# Side-chain recognition between a minibinder and testis-expressed protein 30

The target in this case was testis-expressed protein 30. Its site was made largely of loops, which presented backbone groups and polar side chains alongside a few hydrophobic ones. The binder was a helical minibinder of 78 residues.

Target sequence: MSHTEVKLKIPFGNKLLDAVCLVPNKSLTYGIILTHGASGDMNLPHLMSLASHLASHGFFCLRFTCKGLNIVHRIKAYKSVLNYLKTSGEYKLAGVFLGGRSMGSRAAASVMCHIEPDDGDDFVRGLICISYPLHHPKQQHKLRDEDLFRLKEPVLFVSGSADEMCEKNLLEKVAQKMQAPHKIHWIEKANHSMAVKGRSTNDVFKEINTQILFWIQEITEMDKKCH

Starting binder sequence: GFTKKQQDLGDEMLWFFIEILGNNGKMLTNKDADLMRKLILEAMQRAKDKGELDDYIEQTDEAESDEEHLKVFSKILN

The two are predicted to dock like this:
Amino acid sequence: MSHTEVKLKIPFGNKLLDAVCLVPNKSLTYGIILTHGASGDMNLPHLMSLASHLASHGFFCLRFTCKGLNIVHRIKAYKSVLNYLKTSGEYKLAGVFLGGRSMGSRAAASVMCHIEPDDGDDFVRGLICISYPLHHPKQQHKLRDEDLFRLKEPVLFVSGSADEMCEKNLLEKVAQKMQAPHKIHWIEKANHSMAVKGRSTNDVFKEINTQILFWIQEITEMDKKCH
Amino acid sequence: GFTKKQQDLGDEMLWFFIEILGNNGKMLTNKDADLMRKLILEAMQRAKDKGELDDYIEQTDEAESDEEHLKVFSKILN
């Protein structure tokens, strides 16, 4: 399969956010929005590999950069990107999945939990969290599990079982309390950066990308069957 | 002590360094993370004593690249 790469500048207040869309040559039905964590940008190898993999299977993929370290700033930027796709009319999407790695997944989760039911309830179809940073050195901030408990659409966590910022047992306990349907895929012995001793980076990426694609396909195929 | 915004800067610095090192194939041990946390807190206290810490918070919020964040954090750590 092939796709077309489109570079964009998305309005965000008086600034422009850098973004890249991978537009599949097949009919568009669903999109995925992806962003980076506390360092890097939209061109992190993980994000490029995932976006290319999803686009080769007929999904629209947008990656964007927002370099602020302030979570409120990241959330506002993410909302601007979502609103751009929702209102532009240039891409006819049946819905989108929100996603990101680390801090980017926190921003995505917060955007999803604050969507008004009448504003975009049917447009956002799920959340993809890669290396969700469940706990942080100053853990009195409520963003780790409070937003998660408010989610209603399906959530996929792909996390390392040795992630220093996300204890396996803690995430499992939090997920058991969530009202949203969820799945956790553990990358055995992976740390926060998805490094595993004895495995190549690309091997780990293939496992992550395969699990995300499978999960998205399950959800989008269920939508087709219900119509 | 530190205000909430000042504590947030310390957390943002630590998180940024964990991720930038990880993006370059490095892993922090718990011992390394604890040492880094102590060094960040000491540097923040020096900046606070000079009356510069809140200005560094604003510079951090205005930074728009890893390079710009590293420049601000270098000033704090010196």

All structures and outcomes described here were computed, and none was confirmed by experiment.

In the starting model, binder helix 1 supplied most of the interface, reaching the target's loops around S39, L69 and H136. Helix 4 and a nearby binder loop added contacts around the target's K15, S39, K67 and L69. Each variant was built on, and compared with, the best design up to that point, called the baseline.

## H69Y

The predicted effect of H69Y on binding was steeply downward. Binder H69, in helix 4, had rested against the target's L69, and with tyrosine there the binder could not be placed reliably. The larger ring may have fitted poorly, but no dependable structure was available to show it. The swap was dropped.

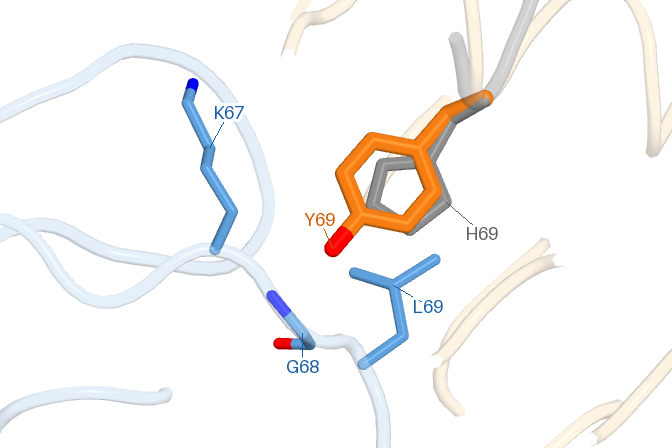
The H69Y swap near target K67, G68 and L69, with the old side chain in gray, the new one in orange and target residues in blue. Here and below, any dashes link polar atoms that lie close in one sampled model; a bond that most other predictions lack is treated as absent in the text.

## N23E

The N23E variant's predicted grip on the target was far looser than before. Binder N23, in helix 1, had formed a hydrogen bond with the target's S39. The variant had no well-defined binding mode, so its contacts could not explain the loss. The starting design remained the baseline.

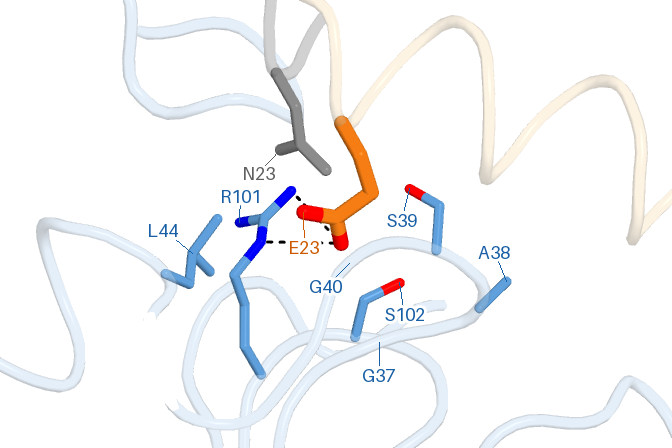
The N23E swap, with target residues including S39, L44, R101 and S102.

## D11H+D66H

Under D11H+D66H, the interface was predicted to become much weaker. Binder D11, in helix 1, had lain against target H136. Binder D66, in helix 4, had touched target S39, hydrogen-bonded to the backbone of G40 and formed a salt bridge with K67. Histidine cannot supply the negative charge for that bridge, a plausible cost. With two swaps and no trustworthy pose, however, neither could be singled out, and both were discarded.

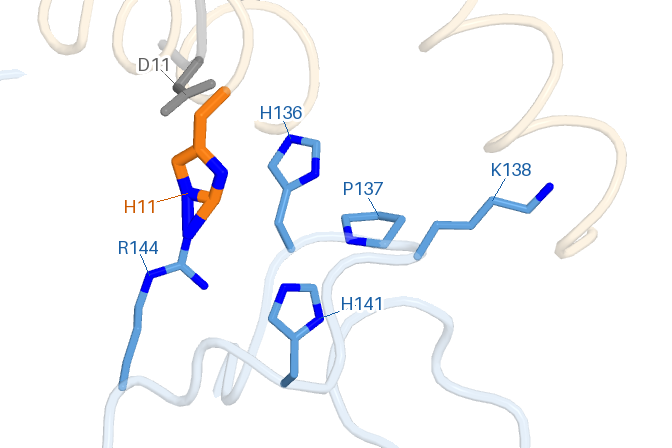
The D11H swap, with target residues including H136, P137 and R144.

## N23H+D66A

N23H+D66A yielded a binder expected to grip the target far less firmly than the baseline. The pair replaced the asparagine that had bonded to target S39 and removed the carboxylate that had engaged target G40 and K67. Again the binder's placement was uncertain. Both variants lacking binder D66 fared badly, which suggested that it mattered, although it was never changed alone. Neither swap was kept.

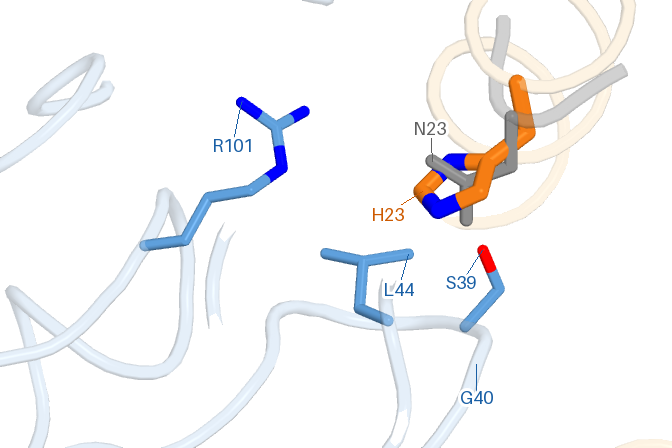
The N23H swap beside target S39, G40, L44 and R101.

## A33I

With A33I, predicted binding moved sharply upward. Binder A33, in helix 2, had made no consistent contact, whereas isoleucine reached the target's P137 and E164. A branched hydrocarbon suits a proline ring and the aliphatic stem of a glutamate, and it probably gave helix 2 a foothold.

Helix 1 also changed its contacts. Binder E19 gained a salt bridge with target R101 and a hydrogen bond to H192, and binder D11 gained a hydrogen bond to target Q139. Binder W15 lost contact with target R106, and the backbone of binder I20 lost its bond to target S39. The A33I variant became the baseline.

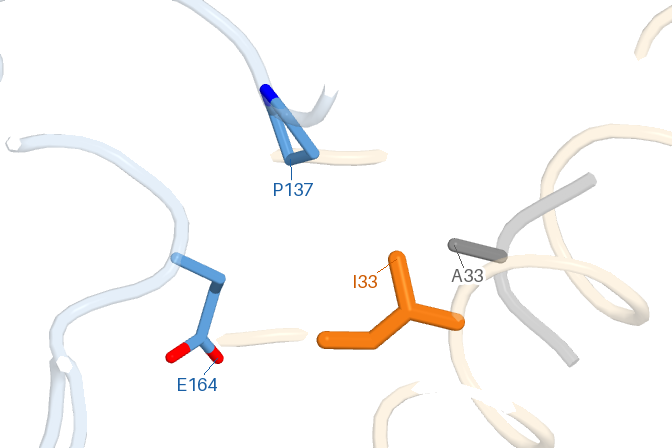
The A33I swap with target P137 and E164.

## W15Q+I20F

The modelled grip of the W15Q+I20F variant was tighter than before. Both positions lay in helix 1. Binder W15 had contacted the target's A38, M103, P133, H136, R144 and M165 and hydrogen-bonded to S102. Glutamine kept the A38, M165 and S102 interactions and added a hydrogen bond to R144. Binder I20 had sat against target S39, which phenylalanine only grazed.

Elsewhere, binder E19 lost its salt bridge with target R101, binder N23 its bond to target S39, and binder E64 its packing against target K67. A slim amide may have suited the partly polar pocket better than an indole, but the two swaps were never separated. Both were carried forward.

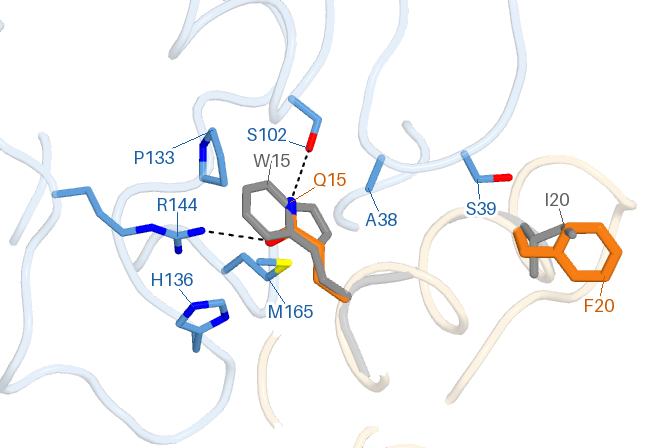
The W15Q+I20F swaps, with target residues including A38, S39, S102, R144 and M165.

## G22S

Under G22S, the computed interface became much weaker. Binder G22, in helix 1, had only brushed target S193, and serine made fuller contact with it. Binder N30 and D34 gained contact with target K138, while binder D11, L14 and M27 lost interactions with target Q139, P137 and V196, respectively. This suggested a shift in how the binder sat, though it did not clearly account for so large a loss. Glycine was retained.

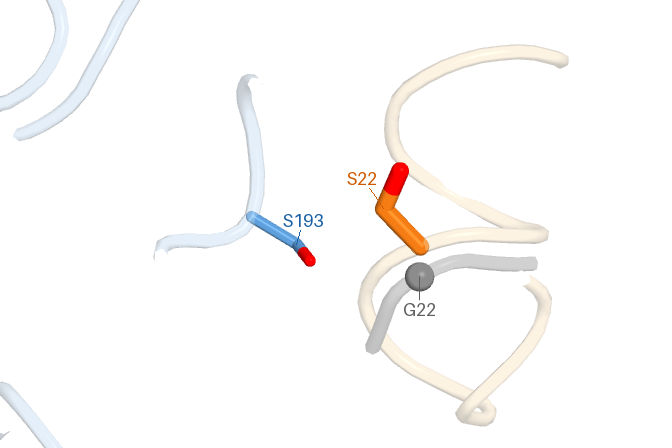
The G22S swap beside target S193.

## S74A

S74A gave a binder predicted to hold the target about as firmly as the baseline did. Neither serine nor alanine at this helix 4 position made a lasting contact with the target, consistent with a position outside the interface. The swap was not adopted.

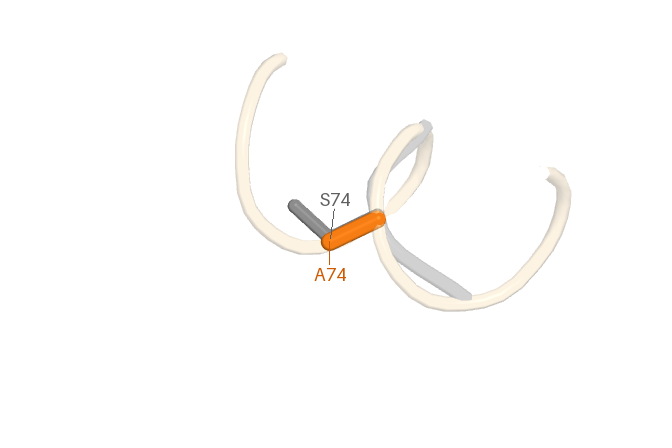
The S74A swap, with no target residue close enough to be drawn.

## E64R

For E64R, predicted binding moved in neither direction to any clear degree. Binder E64, in a loop, had formed a salt bridge with the target's K15. Arginine put a positive charge near that lysine and leaned against target K67. The tolerance of a charge reversal suggested that the bridge contributed little, or that the new contact offset its loss. The baseline kept glutamate.

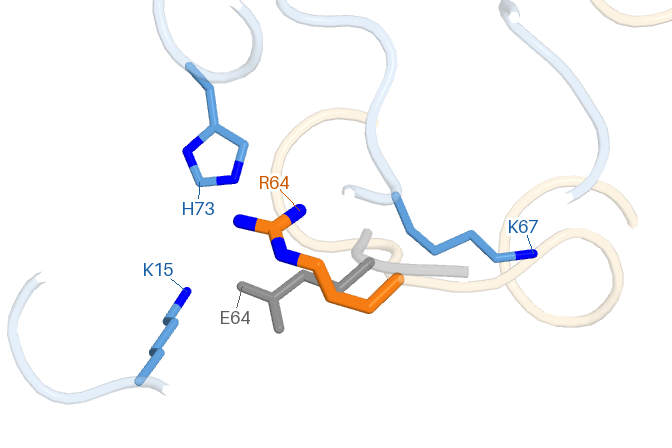
The E64R swap with target K15, K67 and H73.

## E12F

The E12F variant's expected grip was tighter than the baseline's. Binder E12, in helix 1, had contacted only target L69, whereas phenylalanine lay against A38, G68, L69 and M103. These target residues offered a largely nonpolar surface, which an aromatic ring probably covered more favorably than a carboxylate could.

Binder F16 exchanged its contact with target L69 for one with A38, while binder T60 met target L69 and binder D34 met target K138. The bond from binder D11 to target Q139 disappeared, as did the contact of binder M27 with target V196. E12F joined A33I and W15Q+I20F in the baseline.

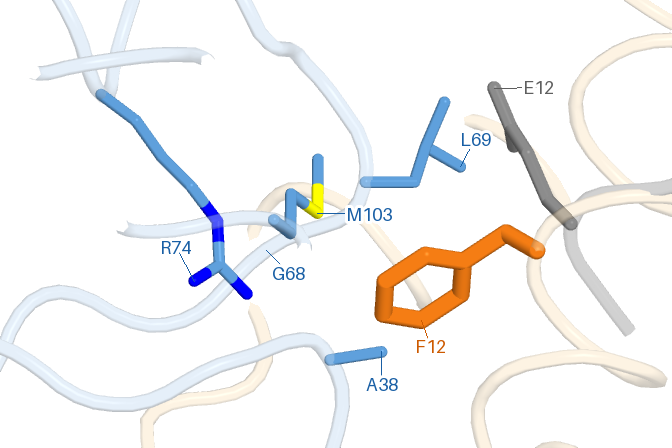
The E12F swap among target A38, G68, L69, R74 and M103.

## D61E

Under D61E, the modelled interface became neither appreciably stronger nor weaker. Binder D61, in helix 3, had touched target L69 and hydrogen-bonded to the backbone of L69 and N70. The longer glutamate kept the packing without those bonds, which implied that they were dispensable here. Aspartate stayed in place.

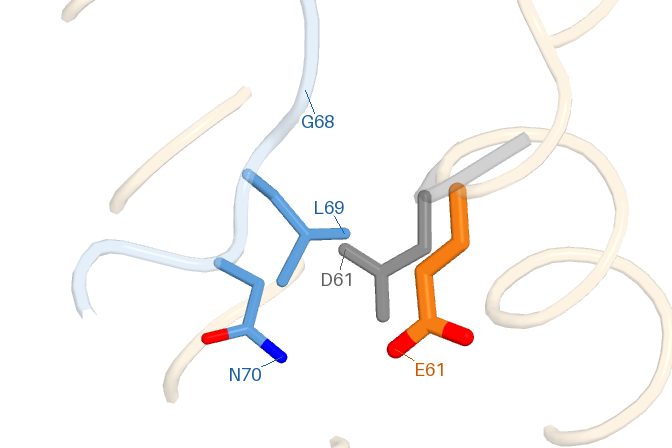
The D61E swap beside target G68, L69 and N70.

## E19V

E19V produced a binder predicted to grip the target much less firmly. Binder E19, in helix 1, had nestled against the target's G37, A38 and H192, forming hydrogen bonds with the backbone of A38 and S39 and with S102 and H192. Valine made no persistent contact at all. Binder D34 also lost its packing against target K138, and binder D61 its bond to the backbone of target N70.

A carboxylate can accept several hydrogen bonds at once, and short, nonpolar valine presumably could neither reach nor satisfy this cluster of donors. The swap was rejected.

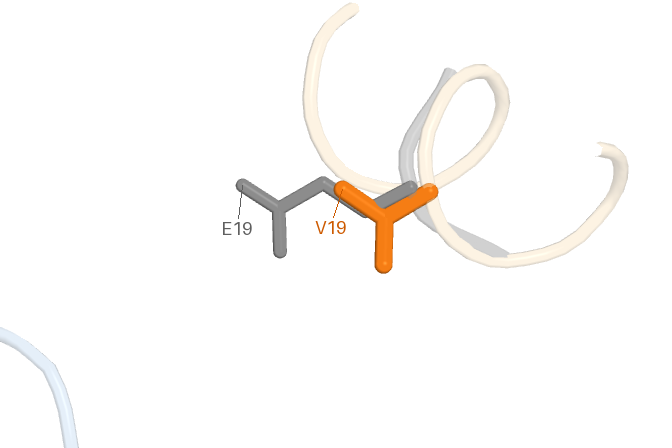
The E19V swap, with the old binder laid onto the new pose and no target residue close enough to be drawn.

## G22Q

The predicted effect of G22Q on binding was essentially flat. Where glycine had scarcely reached target S193, glutamine contacted N191 and S193 and hydrogen-bonded to E164 and to both the side chain and backbone of S193. Binder N23 also gained a bond to target S193, while binder I18 and M27 lost contact with target H192 and A195, respectively.

The new bonds may only have repaid the lost packing and the cost of shedding water. Glutamine's tolerance also argued against size alone as the trouble with serine, although the baselines differed. G22Q was not carried forward.

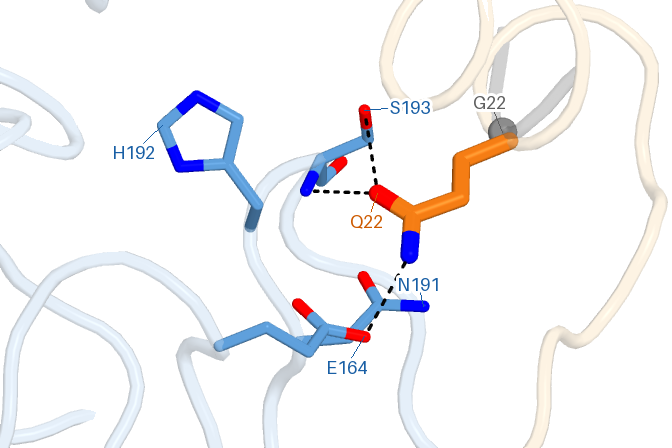
The G22Q swap with target E164, N191, H192 and S193.

## D11Q

The D11Q variant's computed grip was about as tight as before. Aspartate and glutamine both lay against target H136 and hydrogen-bonded to it, so this helix 1 contact did not appear to need a negative charge. The baseline was unchanged.

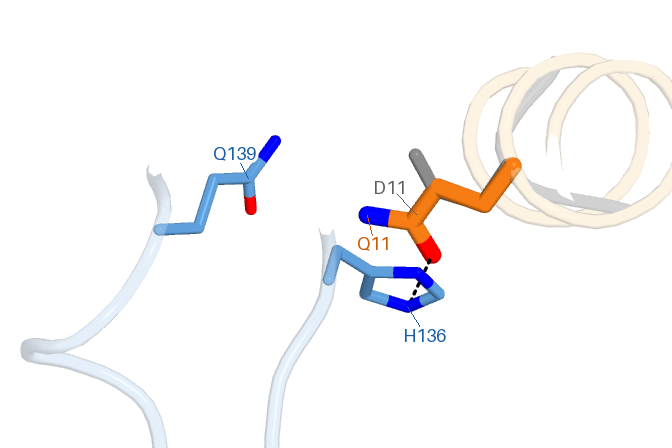
The D11Q swap near target H136 and Q139.

## Q15E

Under Q15E, the interface was expected to remain about equally strong. Like binder Q15, glutamate contacted the target's A38 and M165 and bonded to S102, but the hydrogen bond with R144 became a salt bridge. The added attraction may have been offset by the cost of partly burying a charge. Glutamine was kept.

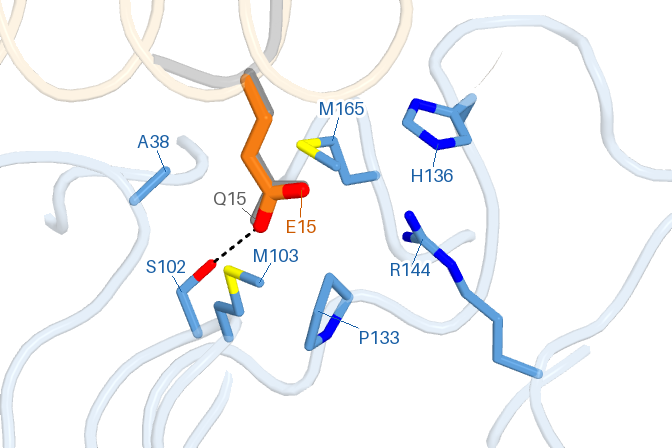
The Q15E swap, with target residues including A38, S102, R144 and M165.

## E64D

E64D yielded a binder modelled as gripping about as firmly as the baseline. By this stage binder E64 only skimmed target K15 and K67, and the shorter aspartate skimmed K67 alone. The backbone of binder I18 gained a hydrogen bond to target S193 without evident benefit. As with arginine, the loop position behaved as peripheral, and the swap was set aside.

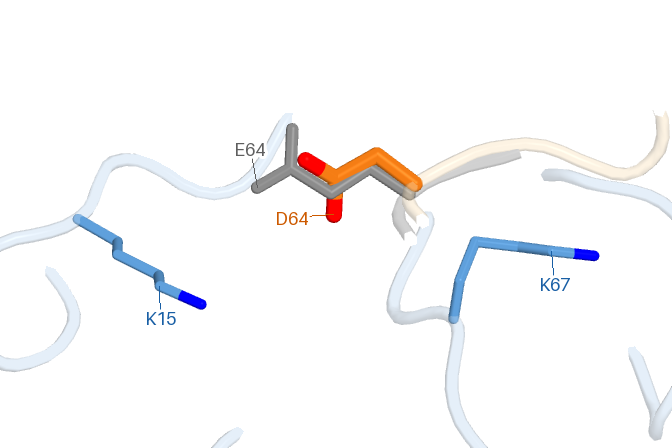
The E64D swap near target K15 and K67.

## D11H

With D11H alone, predicted binding stayed roughly level. Histidine preserved both the packing and the hydrogen bond that binder D11 had made with target H136. This pointed toward D66H as the costly half of D11H+D66H, but only tentatively, because that pair had been tested on the starting design. The baseline kept aspartate.

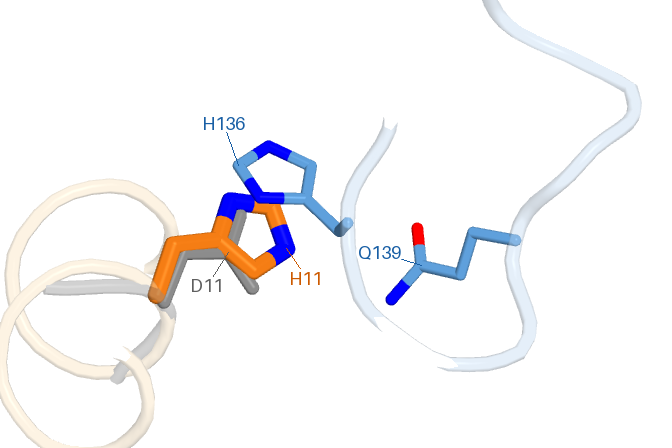
The D11H swap beside target H136 and Q139.

## N23E on the E12F+W15Q+I20F+A33I baseline

On this baseline, the N23E variant's predicted grip was no clearly tighter or looser than before. Binder N23 had made only glancing contact with the target's S39, L44 and S193. Glutamate hydrogen-bonded to S39, lay against L44 and formed a salt bridge with R101. Target S39 also gained a bond from the backbone of binder F20 and lost one from binder D66.

The same swap had been very damaging in the starting design, so its effect appeared to depend on the rest of the interface. It was not adopted.

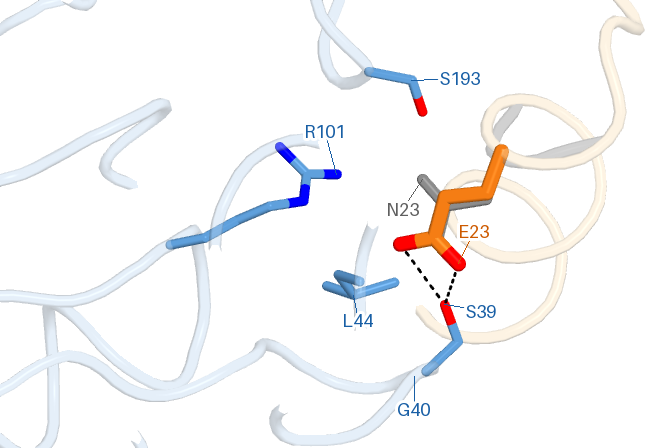
The N23E swap with target S39, G40, L44, R101 and S193.

## The best design: E12F+W15Q+I20F+A33I

The best design carried four swaps. It was predicted to bind far better than the start, and its interface was modelled with confidence.

Final binder sequence: GFTKKQQDLGDFMLQFFIEFLGNNGKMLTNKDIDLMRKLILEAMQRAKDKGELDDYIEQTDEAESDEEHLKVFSKILN

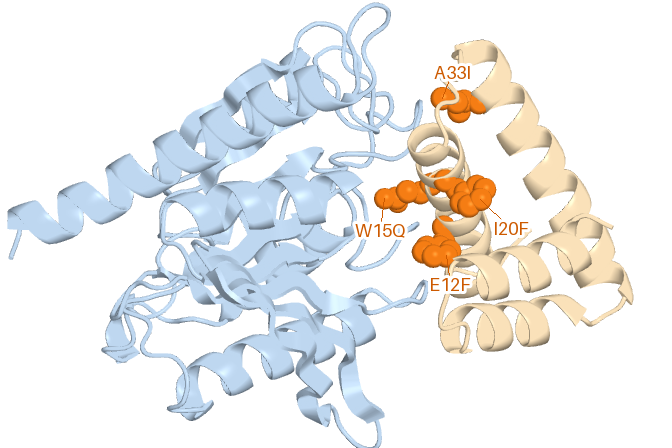
The whole final complex, with the target in pale blue, the binder in pale orange and the side chains that differ from the start as orange spheres.

## What the target favored in a binder

The predictions favored a polar anchor flanked by hydrophobic contacts. The anchor was glutamate at binder position 19, bonded to the target's A38 and S39 backbone, S102 and H192. Around it they favored an aromatic ring at binder position 12, against target L69 and M103, and a branched hydrophobic side chain at binder position 33, against target P137 and E164. At binder position 15, glutamine and glutamate served about equally between target S102 and R144, although the gain over tryptophan was seen only together with I20F.

The predictions also favored keeping histidine at binder position 69 and, less certainly, aspartate at binder position 66, facing target G40 and K67. The binder swaps to avoid were E19V, G22S and H69Y, and probably those removing the D66 carboxylate, while N23E was tolerated only in the improved design. Binder positions 11, 61, 64 and 74 accepted the single swaps tried without benefit. Extra hydrogen bonds or salt bridges from binder positions 22 and 23 did not in themselves improve predicted binding, whereas both single swaps that did improve it brought a nonpolar side chain against the target.